A minibinder for a response regulator from Arsenophonus

A lysine stands out at the rim of this binding site, a long, positively charged side chain beside a surface rich in leucine and isoleucine. It belongs to a DNA-binding response regulator from an unclassified Arsenophonus, and the sequence used here may be just one domain of that protein. Every structure and every effect on binding described below is predicted by computation, not measured.

Target sequence: MYGPEVIRQIRKEGIKSYILILSFSANRIDVYNAIDAGANGYLLKNCELDMLLNSLKSAANGLPVFSNQIHQYLNNRHQYQDPLSSLTKREFEVLREIANGLKNREISKSLFISEETVKVHIRNLLKKLNVRSRLEASLVYMRAK

Starting binder, a 67-residue minibinder: SALEEIKEEFKKIKKEFEKLLGKPVSDKEFRELQKRILIVSYDGEFSPKMIEKIAKALVEIYKEMNN

Co-folded model of the target and the binder:
């Protein structure tokens, strides 16, 4: 289990520690999801040791810790119109797998849901994104990254 | 479960931390460090190289906290 769900589970257990996330993703949506789940900082896994050390020192003092790029995402959050924001968690997961080239059967196995449920999620996300096809939906996903 | 995976990663980090520090630390002492900062991977297990990097940084913080 990874992504924002791991953070939510930590907070559900009543753990109040400063949570510093390390991730390969510089995707704006991943950053917002992590923070909304209860993370206090977000760094890229490819950061240099000196940056990690300085960031951990700041985190130990309770200061927000973000890479420069991610700091920009937070500063501009209220101006950002995320085209994917209307999607449920499951609709987003289905869309991500569509963008990875998976067919409905493969998505069904990957997400542990029926193909019929996948079709419902696809129908709903197409409507929410105001697109006509899974190809167009994939393009919306790619441009929002 | 996510908590079990996190606990296993913390054991790996603690092991590398003790190796770099040159002495063992109690579970209680390491938990006090974790209460201040909980380092969590968003998208997979930490690589051994990343664990070493995290442990190096934690050793420096530990030394500053304890002089």

The binder lays its single strand alongside the target strand that runs from Ile19 to Ser23. Its first helix rests on the target's Val6 and Ile10, its third helix covers the target's Leu49, Leu52, Leu53 and Leu56, and the loop after its strand meets that lysine, Lys45. All mutations are in the binder. Each mutant is built on and compared with the baseline, the best design so far, which at first is the starting binder.

The first mutant has histidine in place of Tyr42 and methionine in place of Ile61; checked in silico, it looks like a wash. In the loop after the strand, histidine gives up tyrosine's contacts with the target's Pro4, Ile7 and Ala34 but forms a hydrogen bond to its Ser23. In the third helix, methionine stays on target Leu56 and also reaches target Lys57. A loss and a gain may be cancelling.

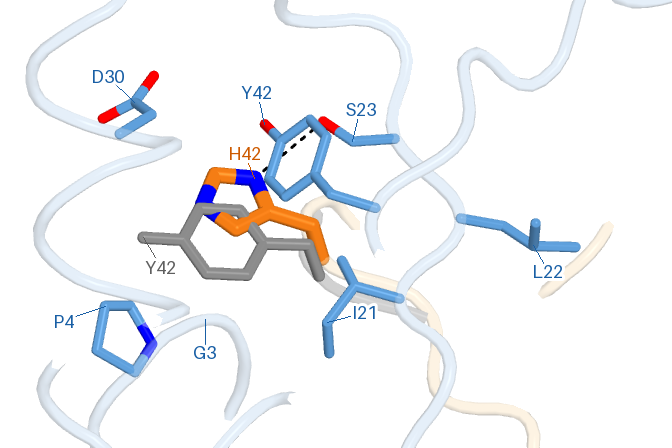
Histidine in place of Tyr42 near target Pro4, Ile21, Ser23 and Asp30, with the old side chain gray, the new one orange and target residues blue. Here and below, any dashes link polar atoms that lie close in one sampled model; the text goes by what most predictions agree on, which may be fewer bonds.

Carrying leucine in place of Glu64, the binder is predicted to attach about as firmly as before. This third-helix position exchanges a salt bridge with target Lys57 for packing against the same lysine, so the charge pair appears dispensable.

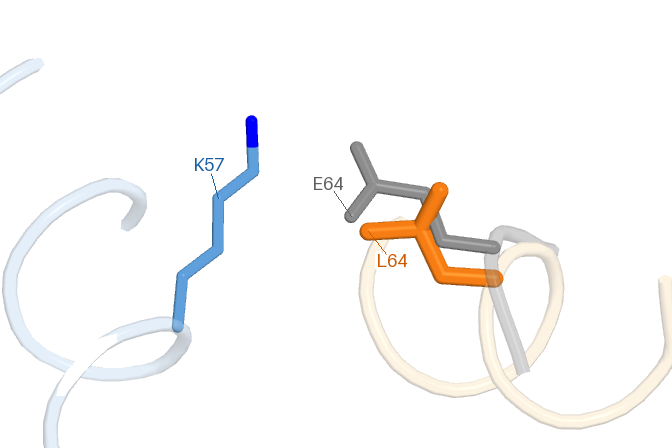
Leucine in place of Glu64, with target Lys57.

With asparagine in place of Ser41 and glutamate in place of Leu58, the binder likely ranks alongside the baseline in predicted affinity. Asparagine preserves the strand's hydrogen bond to target Lys45, and position 58 only grazes target Leu56 with either side chain.

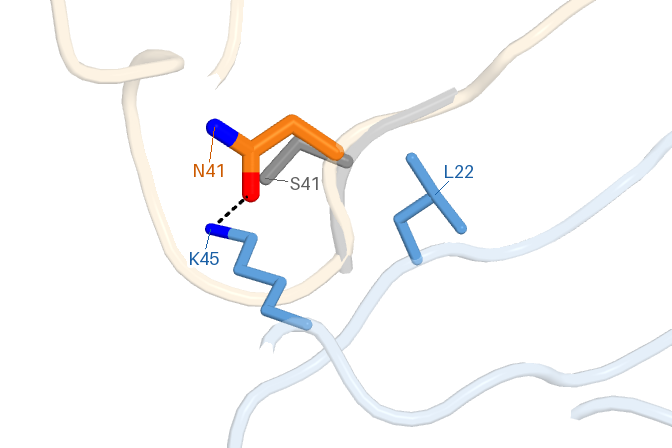
Asparagine in place of Ser41, with target Leu22 and Lys45.

Histidine in place of Tyr42, this time alone, is classified as reducing predicted affinity. The backbone hydrogen bonds to target Gly3 and Leu22 survive, but the smaller, more polar ring again loses the target's Pro4, Ile7 and Ala34. The new bond to Ser23 apparently cannot repay that packing. Since the first mutant broke even, its Met61 may have been compensating.

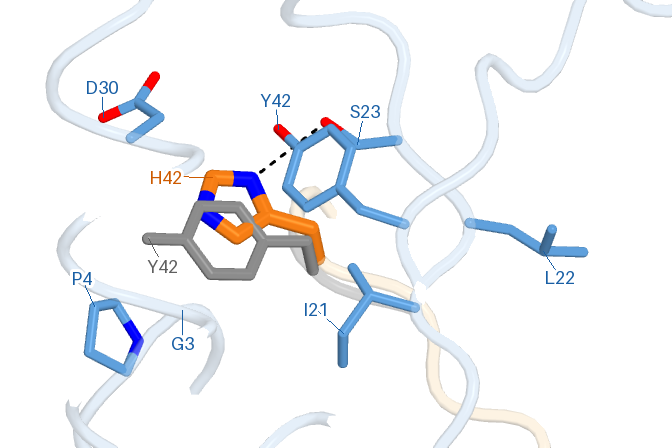
Histidine in place of Tyr42, with target Gly3, Pro4, Ile21, Ser23 and Asp30.

Checked in silico, phenylalanine in place of Lys53 makes little difference to binding. From the third helix, the lysine donates a hydrogen bond to the backbone of target Cys47 and lies on the target's Leu49 and Leu52. The ring forfeits that bond while adding the target's Leu53 and Leu56, which seems an even trade.

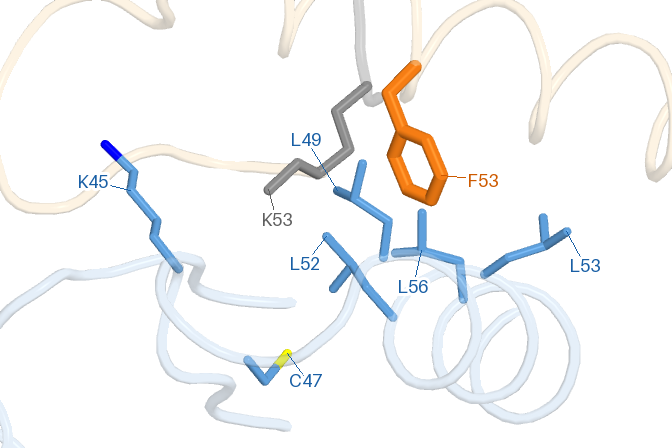
Phenylalanine in place of Lys53, with target Cys47, Leu49, Leu52, Leu53 and Leu56.

Carrying methionine in place of Val40, the binder is expected to attach less firmly. Valine sits mid-strand against target Ile21, and methionine extends further, to the target's Val6, Ile7 and Ile10. However, binder Tyr42 loses its backbone hydrogen bond with target Gly3, and binder Ile6 leaves target Val6. The long side chain may crowd its neighbours, and unbranched methionine also favors strands less than valine does.

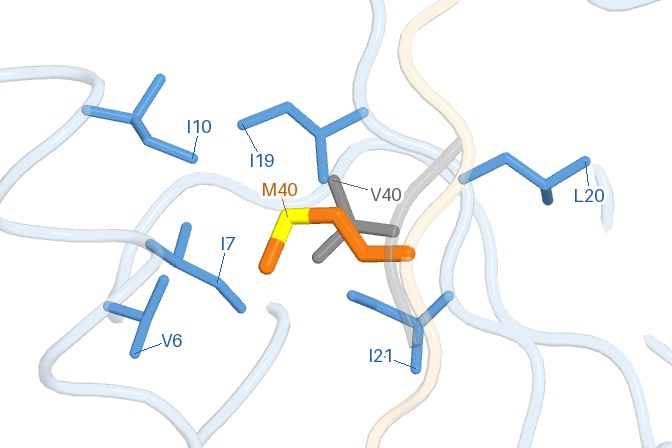
Methionine in place of Val40, with target Val6, Ile7, Ile10 and Ile21.

With aspartate in place of Glu5 and glutamine in place of Lys56, the binder likely ranks level with the baseline in modelled binding. The shorter acid in the first helix loses a hydrogen bond to the backbone of target Met1, and glutamine in the third merely brushes target Leu49, where lysine packs. Both contacts seem peripheral.

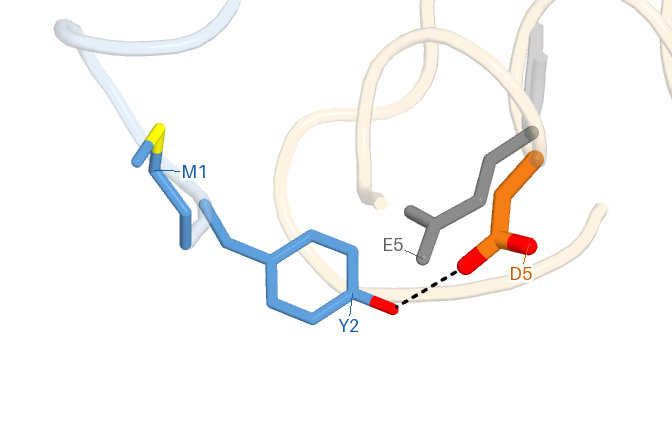
Aspartate in place of Glu5, with target Met1 and Tyr2.

Glycine in place of Lys35 is classified as enhancing predicted affinity, and this mutant becomes the baseline. In the loop before the strand, the lysine's backbone forms a hydrogen bond to target Ser17, whereas glycine makes no lasting contact. Nearby, binder Leu38 now packs against Ser17, and binder Leu3 shifts from target Ile10 to Ile15. The contacts do not explain the gain, though glycine's flexible backbone may ease the turn into the strand.

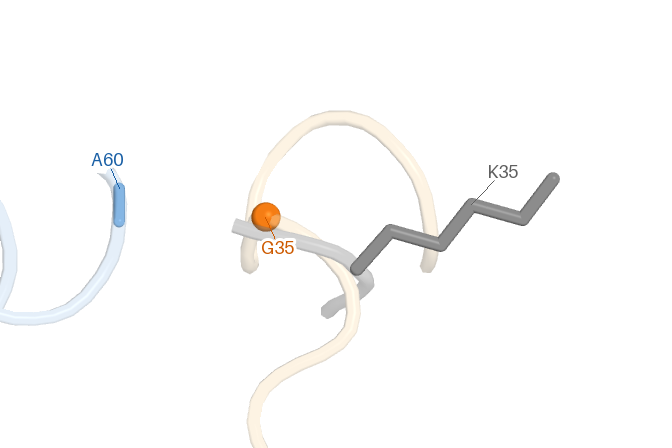
Glycine in place of Lys35, with the old binder laid onto the new pose and target Ala60 drawn.

The next mutant has isoleucine in place of Leu3, leucine in place of Ile39 and isoleucine in place of Val40; in silico, its binding looks unchanged. Binder Ile3 has only a light hold on the target's Glu13 and Ile15, binder Leu39 moves from target Leu22 to Leu20, and binder Ile40 adds target Val6. Unlike methionine, isoleucine retains valine's branch near the backbone, which may be why position 40 accepts it here.

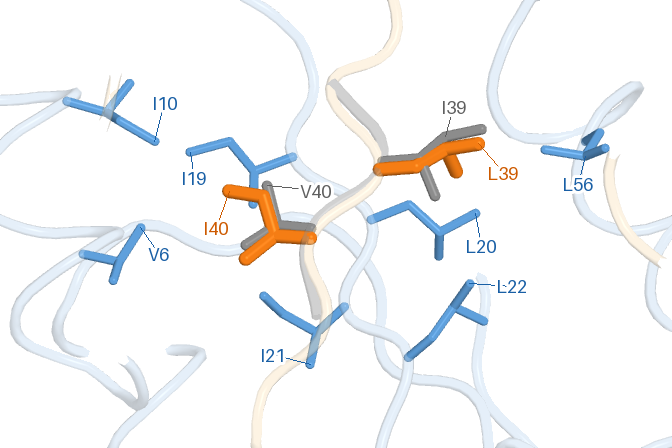
Isoleucine in place of Val40 and leucine in place of Ile39, with target Val6, Leu20, Ile21, Leu22 and Leu56.

Carrying isoleucine in place of Leu38 and glutamate in place of Asp43, the binder is predicted to attach more firmly, and both mutations enter the baseline. Isoleucine, well suited to a strand, keeps the backbone pairing with the target's Tyr18 and Leu20 and adds packing on its Ile10. Glutamate repeats aspartate's salt bridge to target Lys45 and hydrogen bonds to target Ser23 and the Phe24 backbone, perhaps at a more comfortable reach. The credit cannot be divided between them.

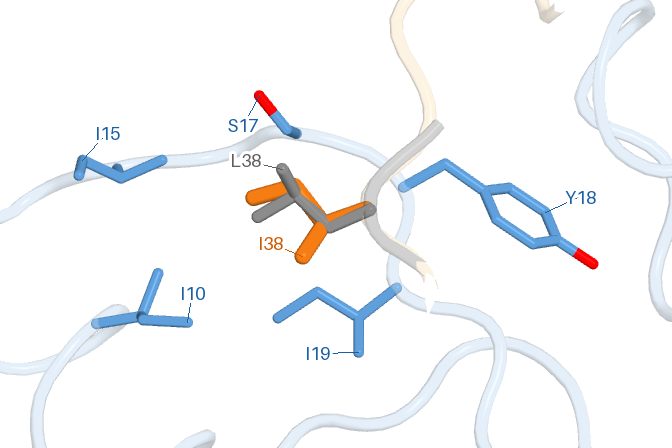
Isoleucine in place of Leu38, with target Ile10, Ser17, Tyr18 and Ile19.

With leucine in place of Gln34 and methionine in place of Tyr42, the binder likely ranks beside the baseline in predicted affinity. Position 34, in the second helix, hardly reaches target Ala60 in either form. Methionine drops tyrosine's hydrogen bond to target Asp30 but still lies against the target's Tyr2, Pro4 and Ile21.

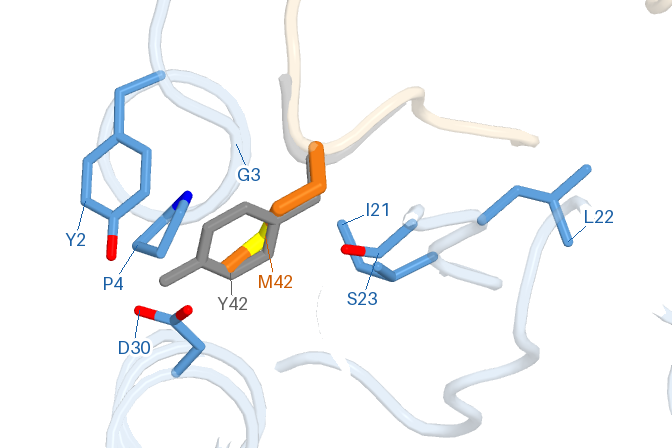
Methionine in place of Tyr42, with target Tyr2, Pro4, Ile21, Ser23 and Asp30.

Phenylalanine in place of Lys56 is classified as neutral for predicted affinity. The ring rests on target Leu49 just as the lysine does and finds no further partner.

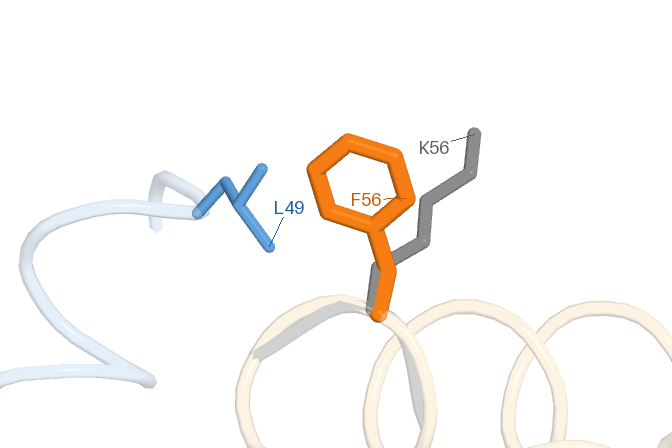
Phenylalanine in place of Lys56, with target Leu49.

Checked in silico, tyrosine in place of Ile39 with threonine in place of Ala57 looks like an even exchange. On the strand, tyrosine switches from target Leu22 to Leu20, and binder Ile54 also loses Leu22. In the third helix, threonine adds target Leu56 to alanine's contacts with the target's Leu52 and Leu53. The hydrophobic packing seems rearranged rather than improved.

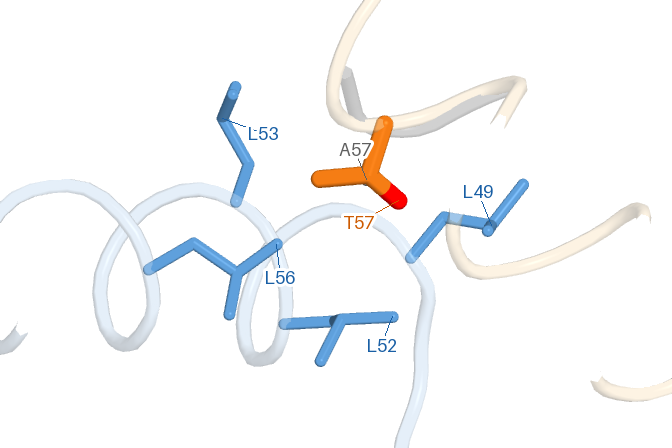
Threonine in place of Ala57, with target Leu49, Leu52, Leu53 and Leu56.

Carrying only methionine in place of Tyr42, the binder is expected to attach with about equal firmness. The hydrogen bond to target Asp30 disappears again, while packing on the target's Pro4 and Ile21 persists. Histidine loses Pro4 and methionine keeps it, suggesting that nonpolar reach matters more here than a ring or hydroxyl.

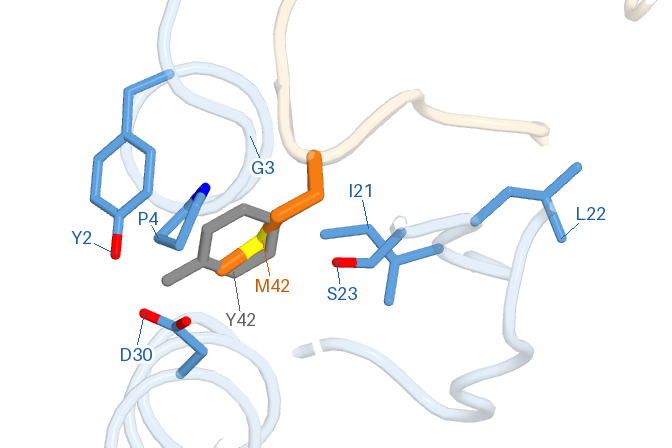
Methionine in place of Tyr42, with target Tyr2, Gly3, Pro4, Ile21 and Asp30.

With leucine in place of Gln34, tryptophan in place of Ile38 and glutamate in place of Met50, the binder likely ranks with the baseline in computed binding. Leucine again just skims target Ala60. Tryptophan maintains the backbone pairing but loses packing on the target's Ile10, Ser17 and Ile19, while glutamate, in the third helix, gains a salt bridge to target Lys45. These effects may offset each other.

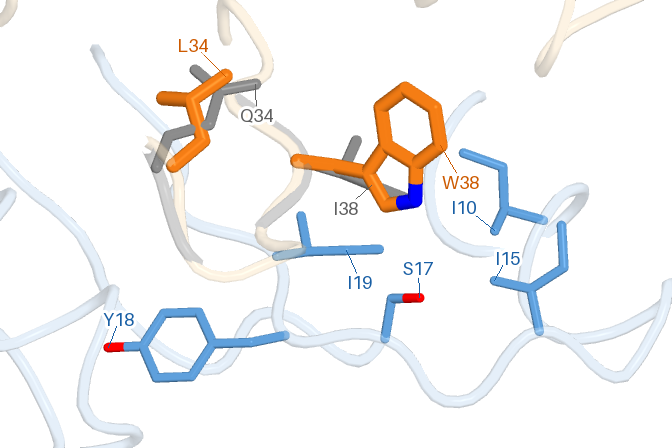
Tryptophan in place of Ile38 and leucine in place of Gln34, with target Ile10, Ser17, Tyr18 and Ile19.

A mutant with leucine in place of Ile38, lysine in place of Ala57 and serine in place of Glu64 is classified as greatly reducing predicted affinity. Leucine loses target Ser17, serine abandons the salt bridge to target Lys57, and the binder's new lysine leaves target Leu52 to lie against the target's Leu53 and Leu56. Earlier designs manage with Leu38 or without that salt bridge, so a long, charged side chain among leucines is the leading suspect, although it is not tested alone.

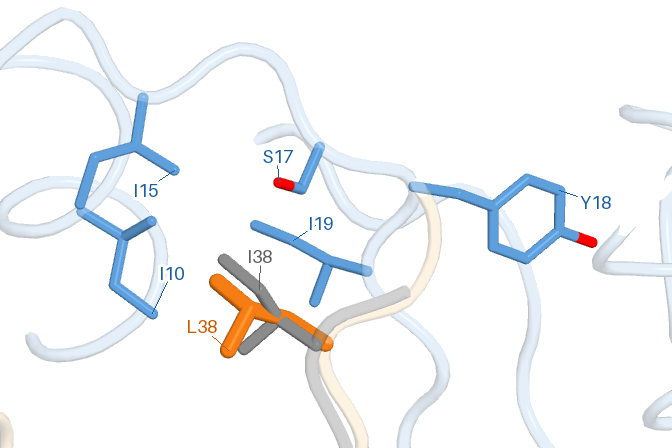
Leucine in place of Ile38, with target Ile10, Ser17, Tyr18 and Ile19.

Checked in silico, phenylalanine in place of Ile38 neither helps nor hurts appreciably. It keeps isoleucine's contacts and adds target Ile15, while binder Val40 slips off target Val6. There is apparently room for a ring, but no reward for it.

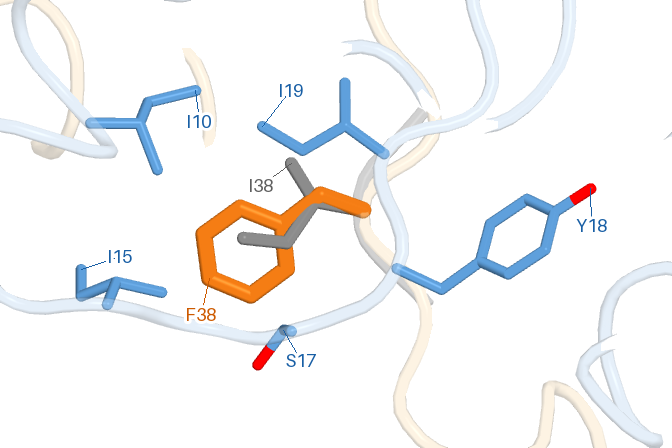
Phenylalanine in place of Ile38, with target Ile10, Ile15, Ser17 and Ile19.

Carrying methionine in place of each of Ile37, Tyr42 and Ile61, the binder is predicted to attach more firmly, and all three join the baseline. Just before the strand, binder Met37 retains the target's Tyr18, Leu20 and Ala59 and extends to its Leu56 and Ala60. Binder Met61 also gains target Leu56, while binder Met42 packs much as tyrosine does. Because Met42 alone is neutral, the gain probably comes from Met37, Met61 or both closing over that leucine.

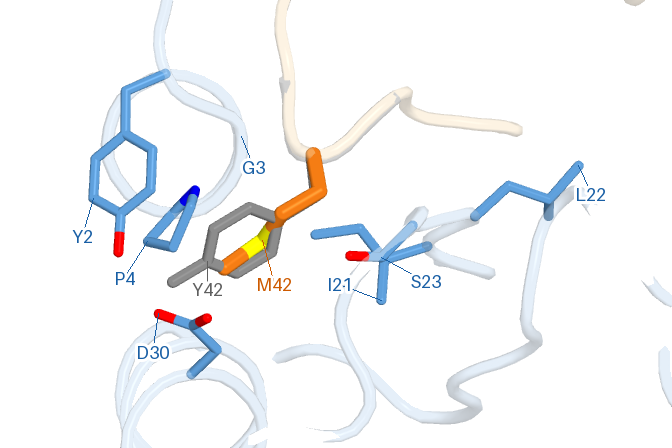
Methionine in place of Tyr42, with target Tyr2, Pro4, Ile21, Leu22 and Asp30.

With tyrosine in place of Met42, the binder likely ranks alongside this baseline in predicted affinity, so methionine stays. Tyrosine adds hydrogen bonds to the target's Tyr2 and Asp30 and packs on its Ala34, to no clear benefit. This again points to positions 37 and 61 as the source of the preceding gain.

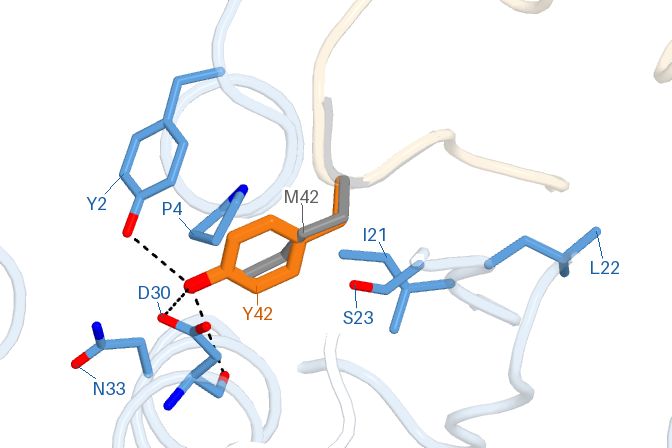
Tyrosine in place of Met42, with target Tyr2, Pro4, Ile21, Asp30 and Asn33.

The best design overall carries Gly35, Met37, Ile38, Met42, Glu43 and Met61. It is predicted to bind far better than the starting binder, and its interface is modelled with confidence.

Final binder: SALEEIKEEFKKIKKEFEKLLGKPVSDKEFRELQGRMIIVSMEGEFSPKMIEKIAKALVEMYKEMNN

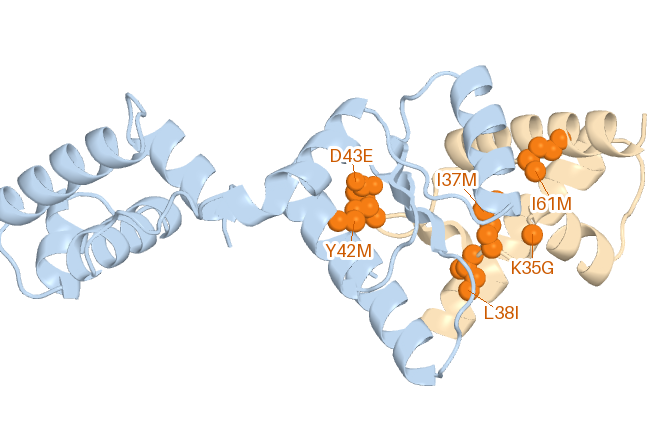
The whole final complex, with the target pale blue, the binder pale orange and side chains that differ from the start as orange spheres.

The predictions favor a binder whose strand, through positions 38 and 40, pairs with the backbone of the target's Tyr18, Leu20 and Leu22. Compact, branched side chains suit it: isoleucine at 38, where phenylalanine also serves, and valine or perhaps isoleucine at 40. Glycine is favored at 35, in the approaching loop. Beyond the strand, position 42 wants tyrosine or methionine to cover the target's Pro4 and Ile21, and an acid at 43, glutamate in the best design, meets the target's Ser23, Phe24 and Lys45. Around target Leu56, the predictions favor long, flexible hydrophobic side chains at 37 and 61, tested together, with a small residue at 57.

The predictions argue against methionine at binder position 40, histidine at 42 and, less certainly, lysine at 57. Binder positions 53, 56 and 64 accept either charged or hydrophobic side chains, and making them hydrophobic brings no predicted gain.